# Reading a nanobody interface on an AlpA family regulator

A tyrosine, with an arginine on either side of it and an isoleucine nearby, marks this site on an AlpA family phage regulatory protein from Burkholderiales. The binder is a nanobody, numbered sequentially along its chain, whose variable loops are CDR1, CDR2 and CDR3. All structures and binding effects here are computed, not measured in a laboratory.

Target sequence: MPANGVFIRRYLRPKVAAKKLGIADSTLWLKIKTDPDFPQPIKIGPNTTVLIEDEIDHYVSTRSREAR

Starting nanobody: DVQLVESGGGLVQPGGSLRLSCAASGRISSDSVMGWFRQAPGKAREFVVAIIGDVIMRDAVSLEGRFTISRDNAKNTVYLQINSLRPEDTAVYYCASDQDDDVFTMSSPDDVDYWGQGTLVTVSS

Every swap is made in the nanobody. Each variant is built on and compared with the current lead, initially the starting design.

## Around the target's Tyr11 and Ile44

Q: Does the Ile52Tyr and Phe104Gln variant gain or lose affinity?

A: It loses a great deal of predicted affinity. In the lead, CDR2's Ile52 rests against target Ile44. CDR3's Phe104 forms a backbone hydrogen bond with target Tyr11 and packs against target Tyr11, Arg13, Ile44, Thr48 and Val50. Polar glutamine may suit that largely hydrophobic patch poorly, but the variant has no reliable pose, and either swap could be responsible.

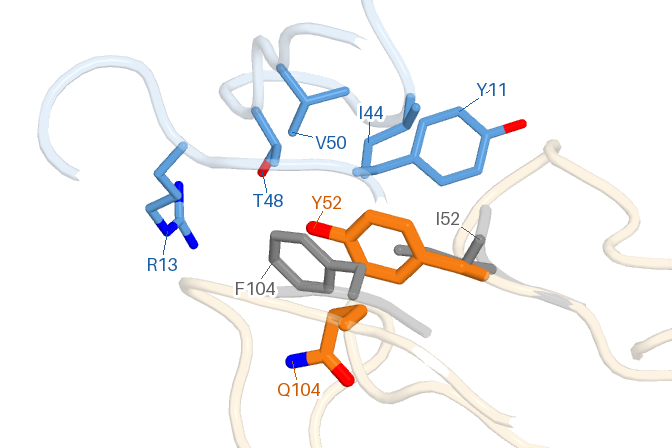
Phe104Gln and Ile52Tyr are overlaid on the earlier pose near target Tyr11, Ile44 and Val50, with old side chains gray, new ones orange and target residues blue. Here and below, any dashes link polar atoms that lie close in one sampled model; a bond that most other predictions lack is treated as absent in the text.

Q: Is Asp54Ala with Phe104Met worth synthesizing for tighter binding?

A: No, it is predicted to bind far worse. Asp54 in CDR2 only grazes target Ile44, so losing Phe104's broad ring seems the likelier cause, although methionine is also hydrophobic. No dependable pose emerges to check this.

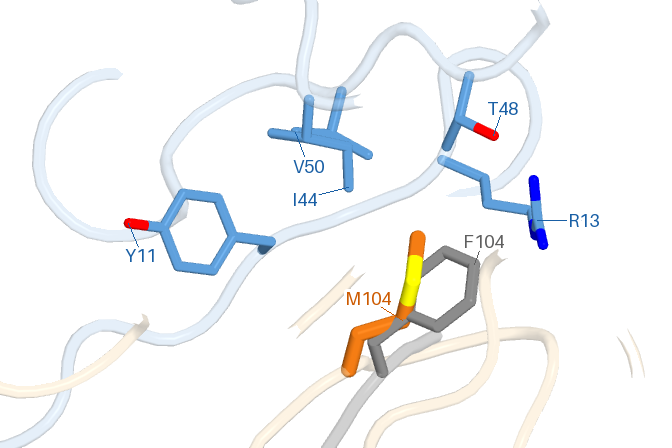
Phe104Met is shown with target Tyr11, Arg13, Ile44, Thr48 and Val50.

Q: In the model, does Gly53Pro tighten or loosen the complex?

A: It loosens the modelled complex. Both residues just brush target Ile44 from CDR2. Binder Asp54 gains packing on that isoleucine, while binder Asp31 stops packing on target Thr48. Proline may restrict a backbone that needs glycine's freedom.

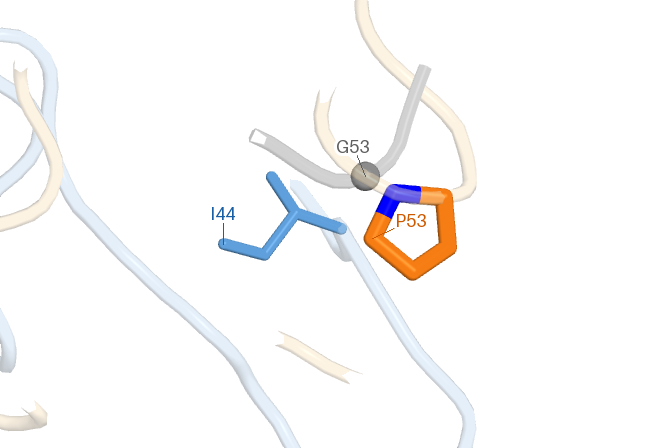
Gly53Pro is shown beside target Ile44.

Q: What happens to affinity with Asp59Pro and Phe104Ser?

A: Predicted affinity falls steeply, and the variant cannot be placed with confidence. The lead's Asp59, in CDR2, lies against target Ile8. Proline could distort that stretch, and small, polar serine probably cannot cover the surface that Phe104 does.

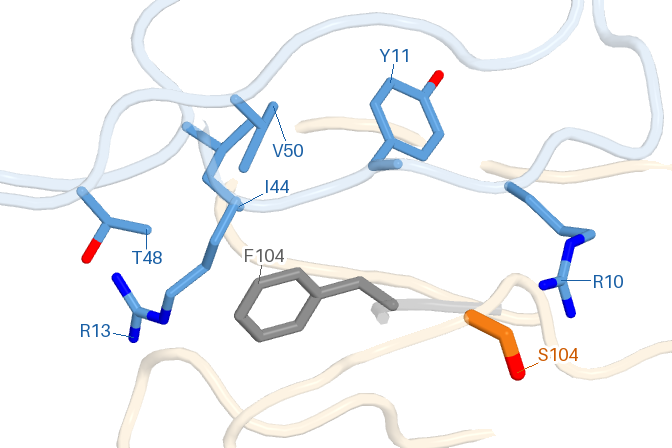
Phe104Ser is overlaid on the earlier pose among target Tyr11, Arg13, Ile44 and Val50.

Q: Would Arg58Trp with Phe104Met be worth making?

A: No, weaker binding is expected. CDR2 position 58 trades arginine's contact with target Val6 for tryptophan's with target Tyr11. Met104 keeps its backbone bond but packs only on target Tyr11 and Val50, suggesting an incompletely filled patch. Binder Ile56 gains hydrophobic contacts, but binder Val55 and Met57 leave Tyr11, and binder Asp102 loses its backbone bond with target Arg13.

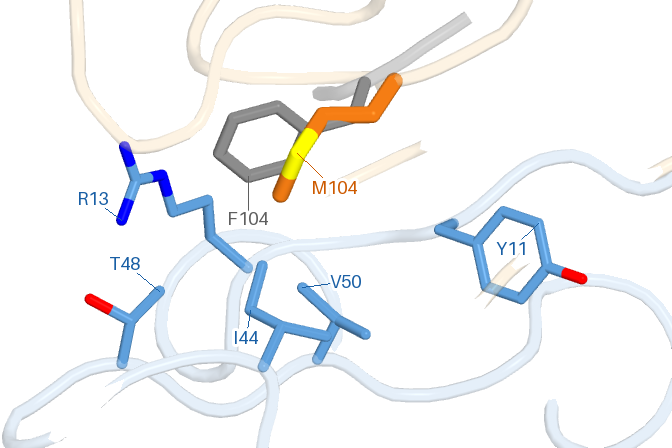
Phe104Met is drawn against target Tyr11, Arg13, Ile44, Thr48 and Val50.

## CDR1 and the target's Thr48

Q: Do Ser30Leu and Asp31Gly tighten or loosen the modelled complex?

A: They loosen it in the model. Position 30 makes no lasting contact with either side chain. Asp31 packs on and hydrogen-bonds to target Thr48, and glycine does neither, which plausibly explains the loss. Binder Phe104 also leaves Thr48, and a new backbone bond between binder Asp54 and target Ile44 does not compensate.

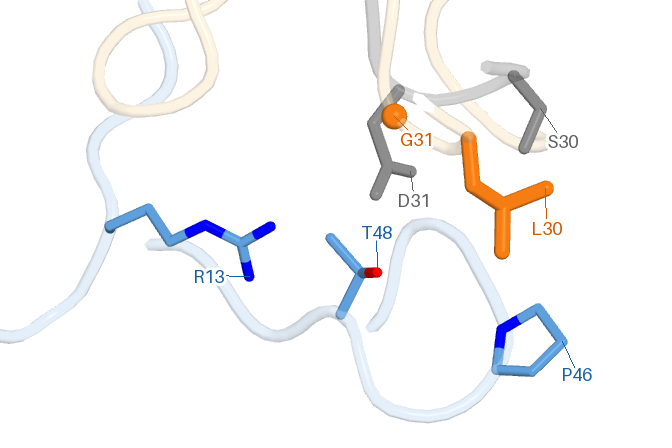
Asp31Gly and Ser30Leu are shown with target Arg13, Pro46 and Thr48.

## CDR3 along the target's Arg9 to Arg13

Q: Does Thr105Ala raise or lower affinity?

A: It lowers predicted affinity and leaves the pose uncertain. Thr105 hydrogen-bonds to the backbone of target Arg9 and packs on target Arg10. Alanine has no hydroxyl and less surface, so this lone swap suggests that threonine's bond, shape or both matter.

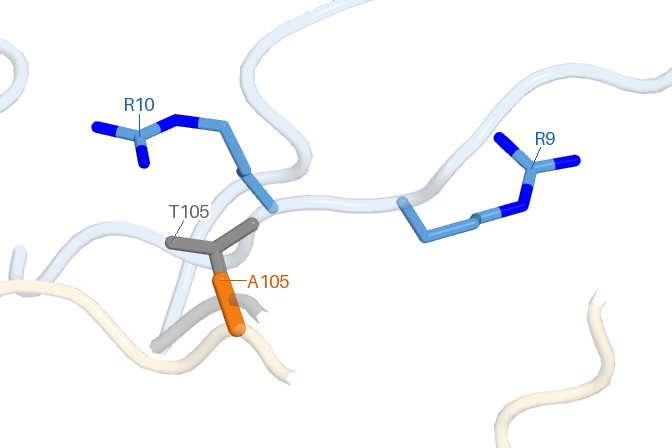
Thr105Ala is shown next to target Arg9 and Arg10.

Q: Does Asp59Tyr with Phe104His merit synthesis?

A: No, computed binding is far weaker, with no trustworthy pose. Tyrosine adds bulk where Asp59 meets target Ile8. Histidine keeps a ring at 104, but a smaller, more polar one that may fit poorly against target Ile44 and Val50. The two effects cannot be separated.

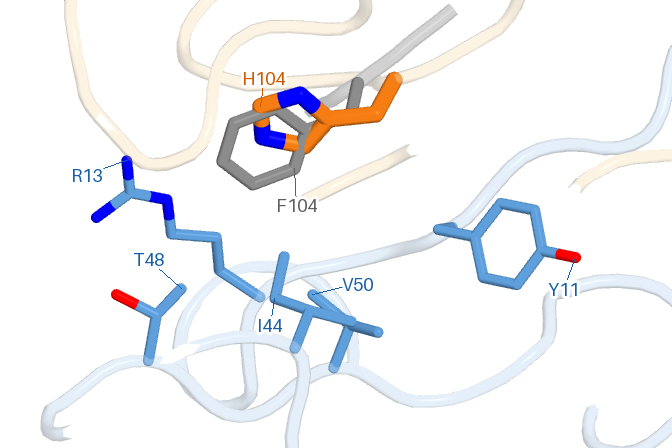
Phe104His is shown among target Tyr11, Arg13, Ile44 and Val50.

Q: Is the modelled complex tighter or looser with Asp102Val and Thr105Tyr?

A: The model makes it much looser and finds no convincing arrangement. Asp102 pairs its backbone with target Arg13 and touches target Val16. Valine removes a negative charge beside this arginine-rich stretch, while tyrosine may be too large to reproduce Thr105's fit against target Arg9 and Arg10.

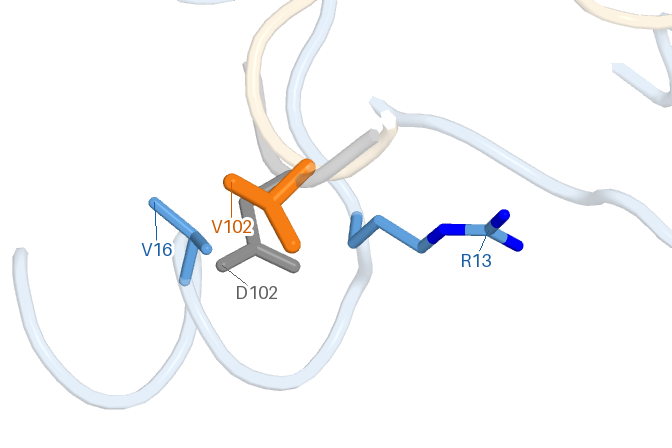
Asp102Val is shown near target Arg13 and Val16.

## CDR2 and CDR3 from the target's Ile8 to Ile44

Q: Does the Met57Gln variant gain or lose affinity?

A: It gains predicted affinity and becomes the current lead. Met57 in CDR2 leans on target Tyr11, whereas glutamine packs on target Ile8 and Arg9 and hydrogen-bonds to Arg9's backbone. Its amide probably suits that exposed backbone better than methionine can. Binder Asp54 also gains a backbone bond with target Ile44, though binder Ile52 leaves Ile44 and binder Val55 leaves Tyr11.

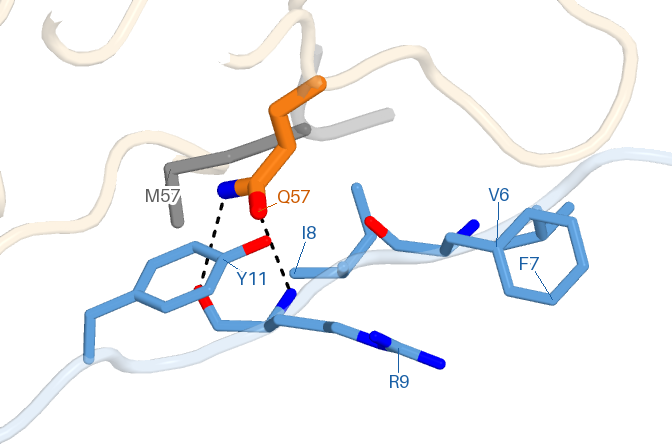
Met57Gln is shown with target Ile8, Arg9 and Tyr11.

Q: Is Val55Thr worth synthesizing on this lead?

A: No, it is expected to bind worse. Val55 now packs on target Ile44, but threonine, similar in shape and more polar, only skims target Lys43 and Ile44. Binder Gln57 loses its Ile8 contact and its bond to Arg9, and binder Arg58 approaches the like charge of target Arg9. A hydrophobic residue seems to hold this loop arrangement better.

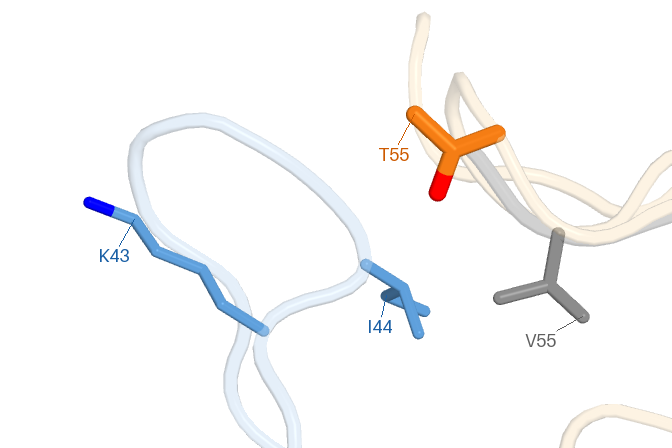
Val55Thr is shown by target Lys43 and Ile44, with the old binder overlaid on the new pose.

Q: Do Gln57Tyr and Val103Leu tighten or loosen the complex?

A: They loosen the modelled complex greatly, leaving no clear pose. Tyrosine replaces the amide that reaches target Arg9, and leucine enlarges a CDR3 residue lying against target Arg10 and Leu12. Either could disturb the fit.

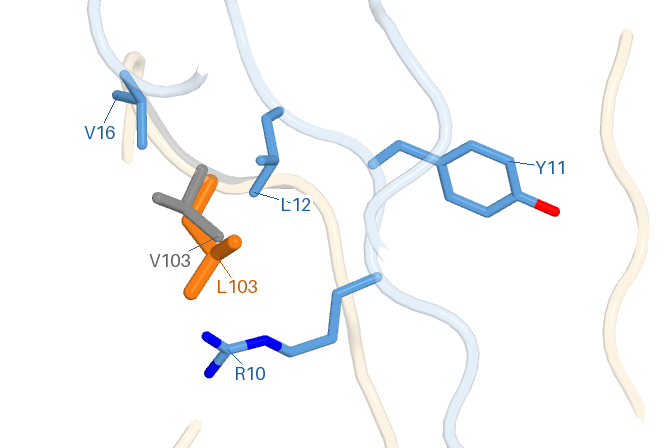
Val103Leu is shown with target Arg10, Tyr11, Leu12 and Val16.

Q: How does affinity respond to Val55Thr with Gln57Phe?

A: Predicted affinity drops sharply. The pose shifts, and Thr55 hydrogen-bonds to the backbone of target Ile44 in place of valine's packing. Phe57 keeps no stable target contact, and the lead's salt bridge between binder Asp101 and target Arg13 disappears. Val55Thr alone costs less, so phenylalanine probably adds to the damage.

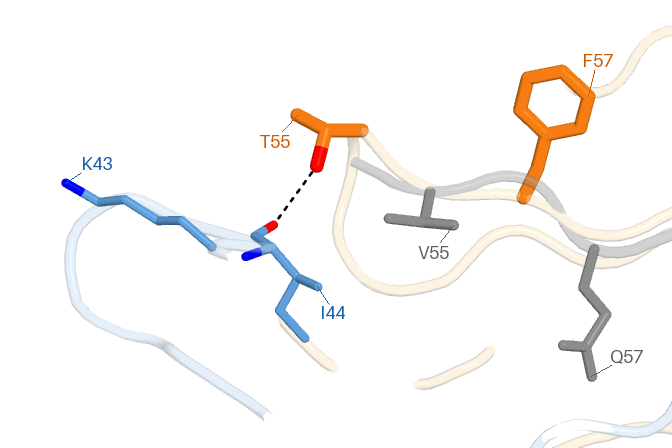
Gln57Phe and Val55Thr are shown with target Lys43 and Ile44, the old binder overlaid on the new pose.

Q: Is Asp101Gln with Phe104Met a good candidate to make?

A: No, the prediction is weaker binding. In CDR3, neutral Gln101 retains the backbone hydrogen bond to target Arg13 but loses the salt bridge, which binder Asp31 picks up. Met104 keeps its backbone bond yet packs only on target Ile44 and Thr48, again covering less than phenylalanine. Both swaps may contribute.

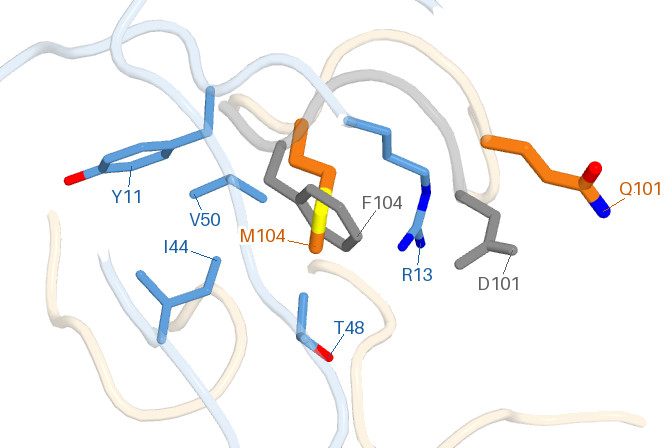
Phe104Met and Asp101Gln are shown with target Tyr11, Arg13, Ile44 and Thr48.

Q: In the model, does Gln57Trp tighten or loosen binding?

A: Modelled binding becomes much looser. Tryptophan still touches target Arg9 but loses glutamine's backbone hydrogen bond and its contact with target Ile8. Binder Ile52 regains target Ile44, while binder Asp101 loses its salt bridge. Alongside the tyrosine and phenylalanine variants, this single swap suggests that position 57 accommodates aromatic bulk poorly.

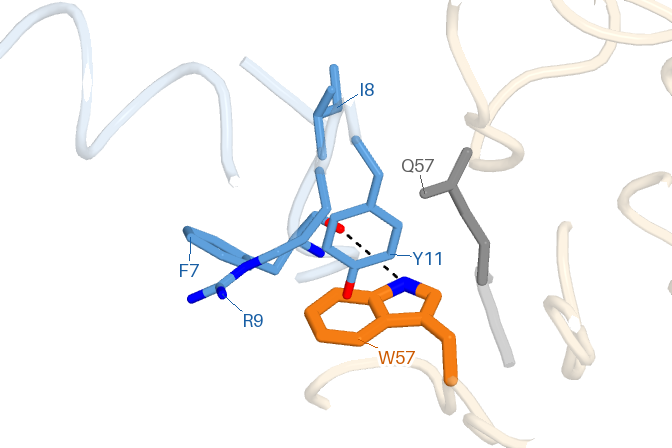
Gln57Trp is shown beside target Phe7, Ile8, Arg9 and Tyr11.

Q: Does the Asp54Gly and Arg58Asn variant gain or lose affinity?

A: It gains predicted affinity and becomes the current lead. Gly54 preserves the backbone bond with target Ile44. Arg58 only grazes target Gly5 through Ile8, whereas Asn58 packs on Ile8 and hydrogen-bonds to target Arg9's backbone, taking over both roles from binder Gln57. Binder Ile56 settles onto target Tyr11 and Ile44, and framework Val61 reaches target Gly5. Removing a positive charge near Arg9 and freeing the loop may both help, but neither swap is tested alone.

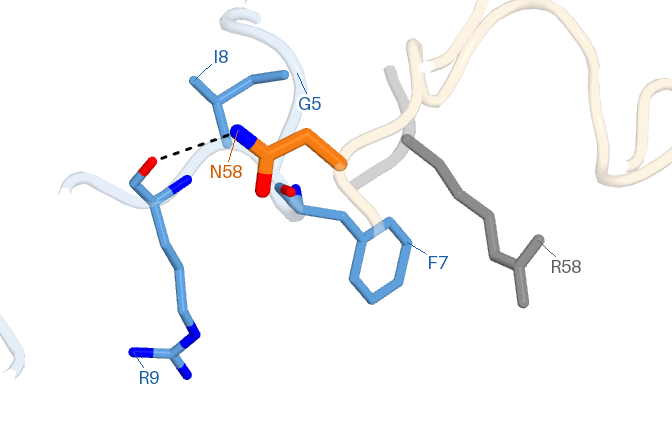
Arg58Asn is shown with target Gly5, Phe7, Ile8 and Arg9.

## The whole interface

The best design overall carries Asp54Gly, Met57Gln and Arg58Asn. It is predicted to bind far better than the start, with moderate confidence in its interface.

Final nanobody: DVQLVESGGGLVQPGGSLRLSCAASGRISSDSVMGWFRQAPGKAREFVVAIIGGVIQNDAVSLEGRFTISRDNAKNTVYLQINSLRPEDTAVYYCASDQDDDVFTMSSPDDVDYWGQGTLVTVSS

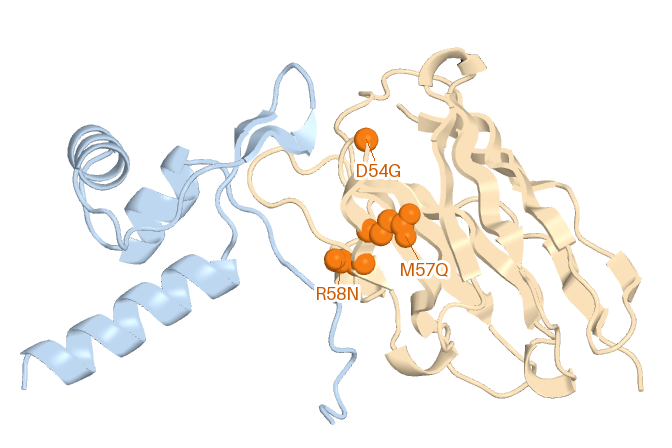
The final complex shows the target in pale blue, the binder in pale orange and side chains that differ from the start as orange spheres.

The predictions favor a CDR3 that hydrogen-bonds along the target's Arg9 to Arg13, with a large hydrophobic ring at binder position 104 covering target Ile44, Thr48 and Val50. Every variant replacing Phe104 fares worse, though each carries a second swap. Binder Thr105 supplies a compact hydrogen-bonding side chain, Asp101 and Asp102 hold target Arg13 through backbone bonds, and Asp31 offers a polar partner for target Thr48.

In CDR2, the predictions favor a neutral amide at 57 or 58 reaching target Arg9's backbone, glycine at 53, a backbone bond from 54 to target Ile44, and hydrophobic side chains at 55 and 56. They argue against aromatics at 57, proline at 53, threonine at 55, alanine at 105 and, more tentatively, smaller or polar residues at 104 and positive charge near the target's arginines.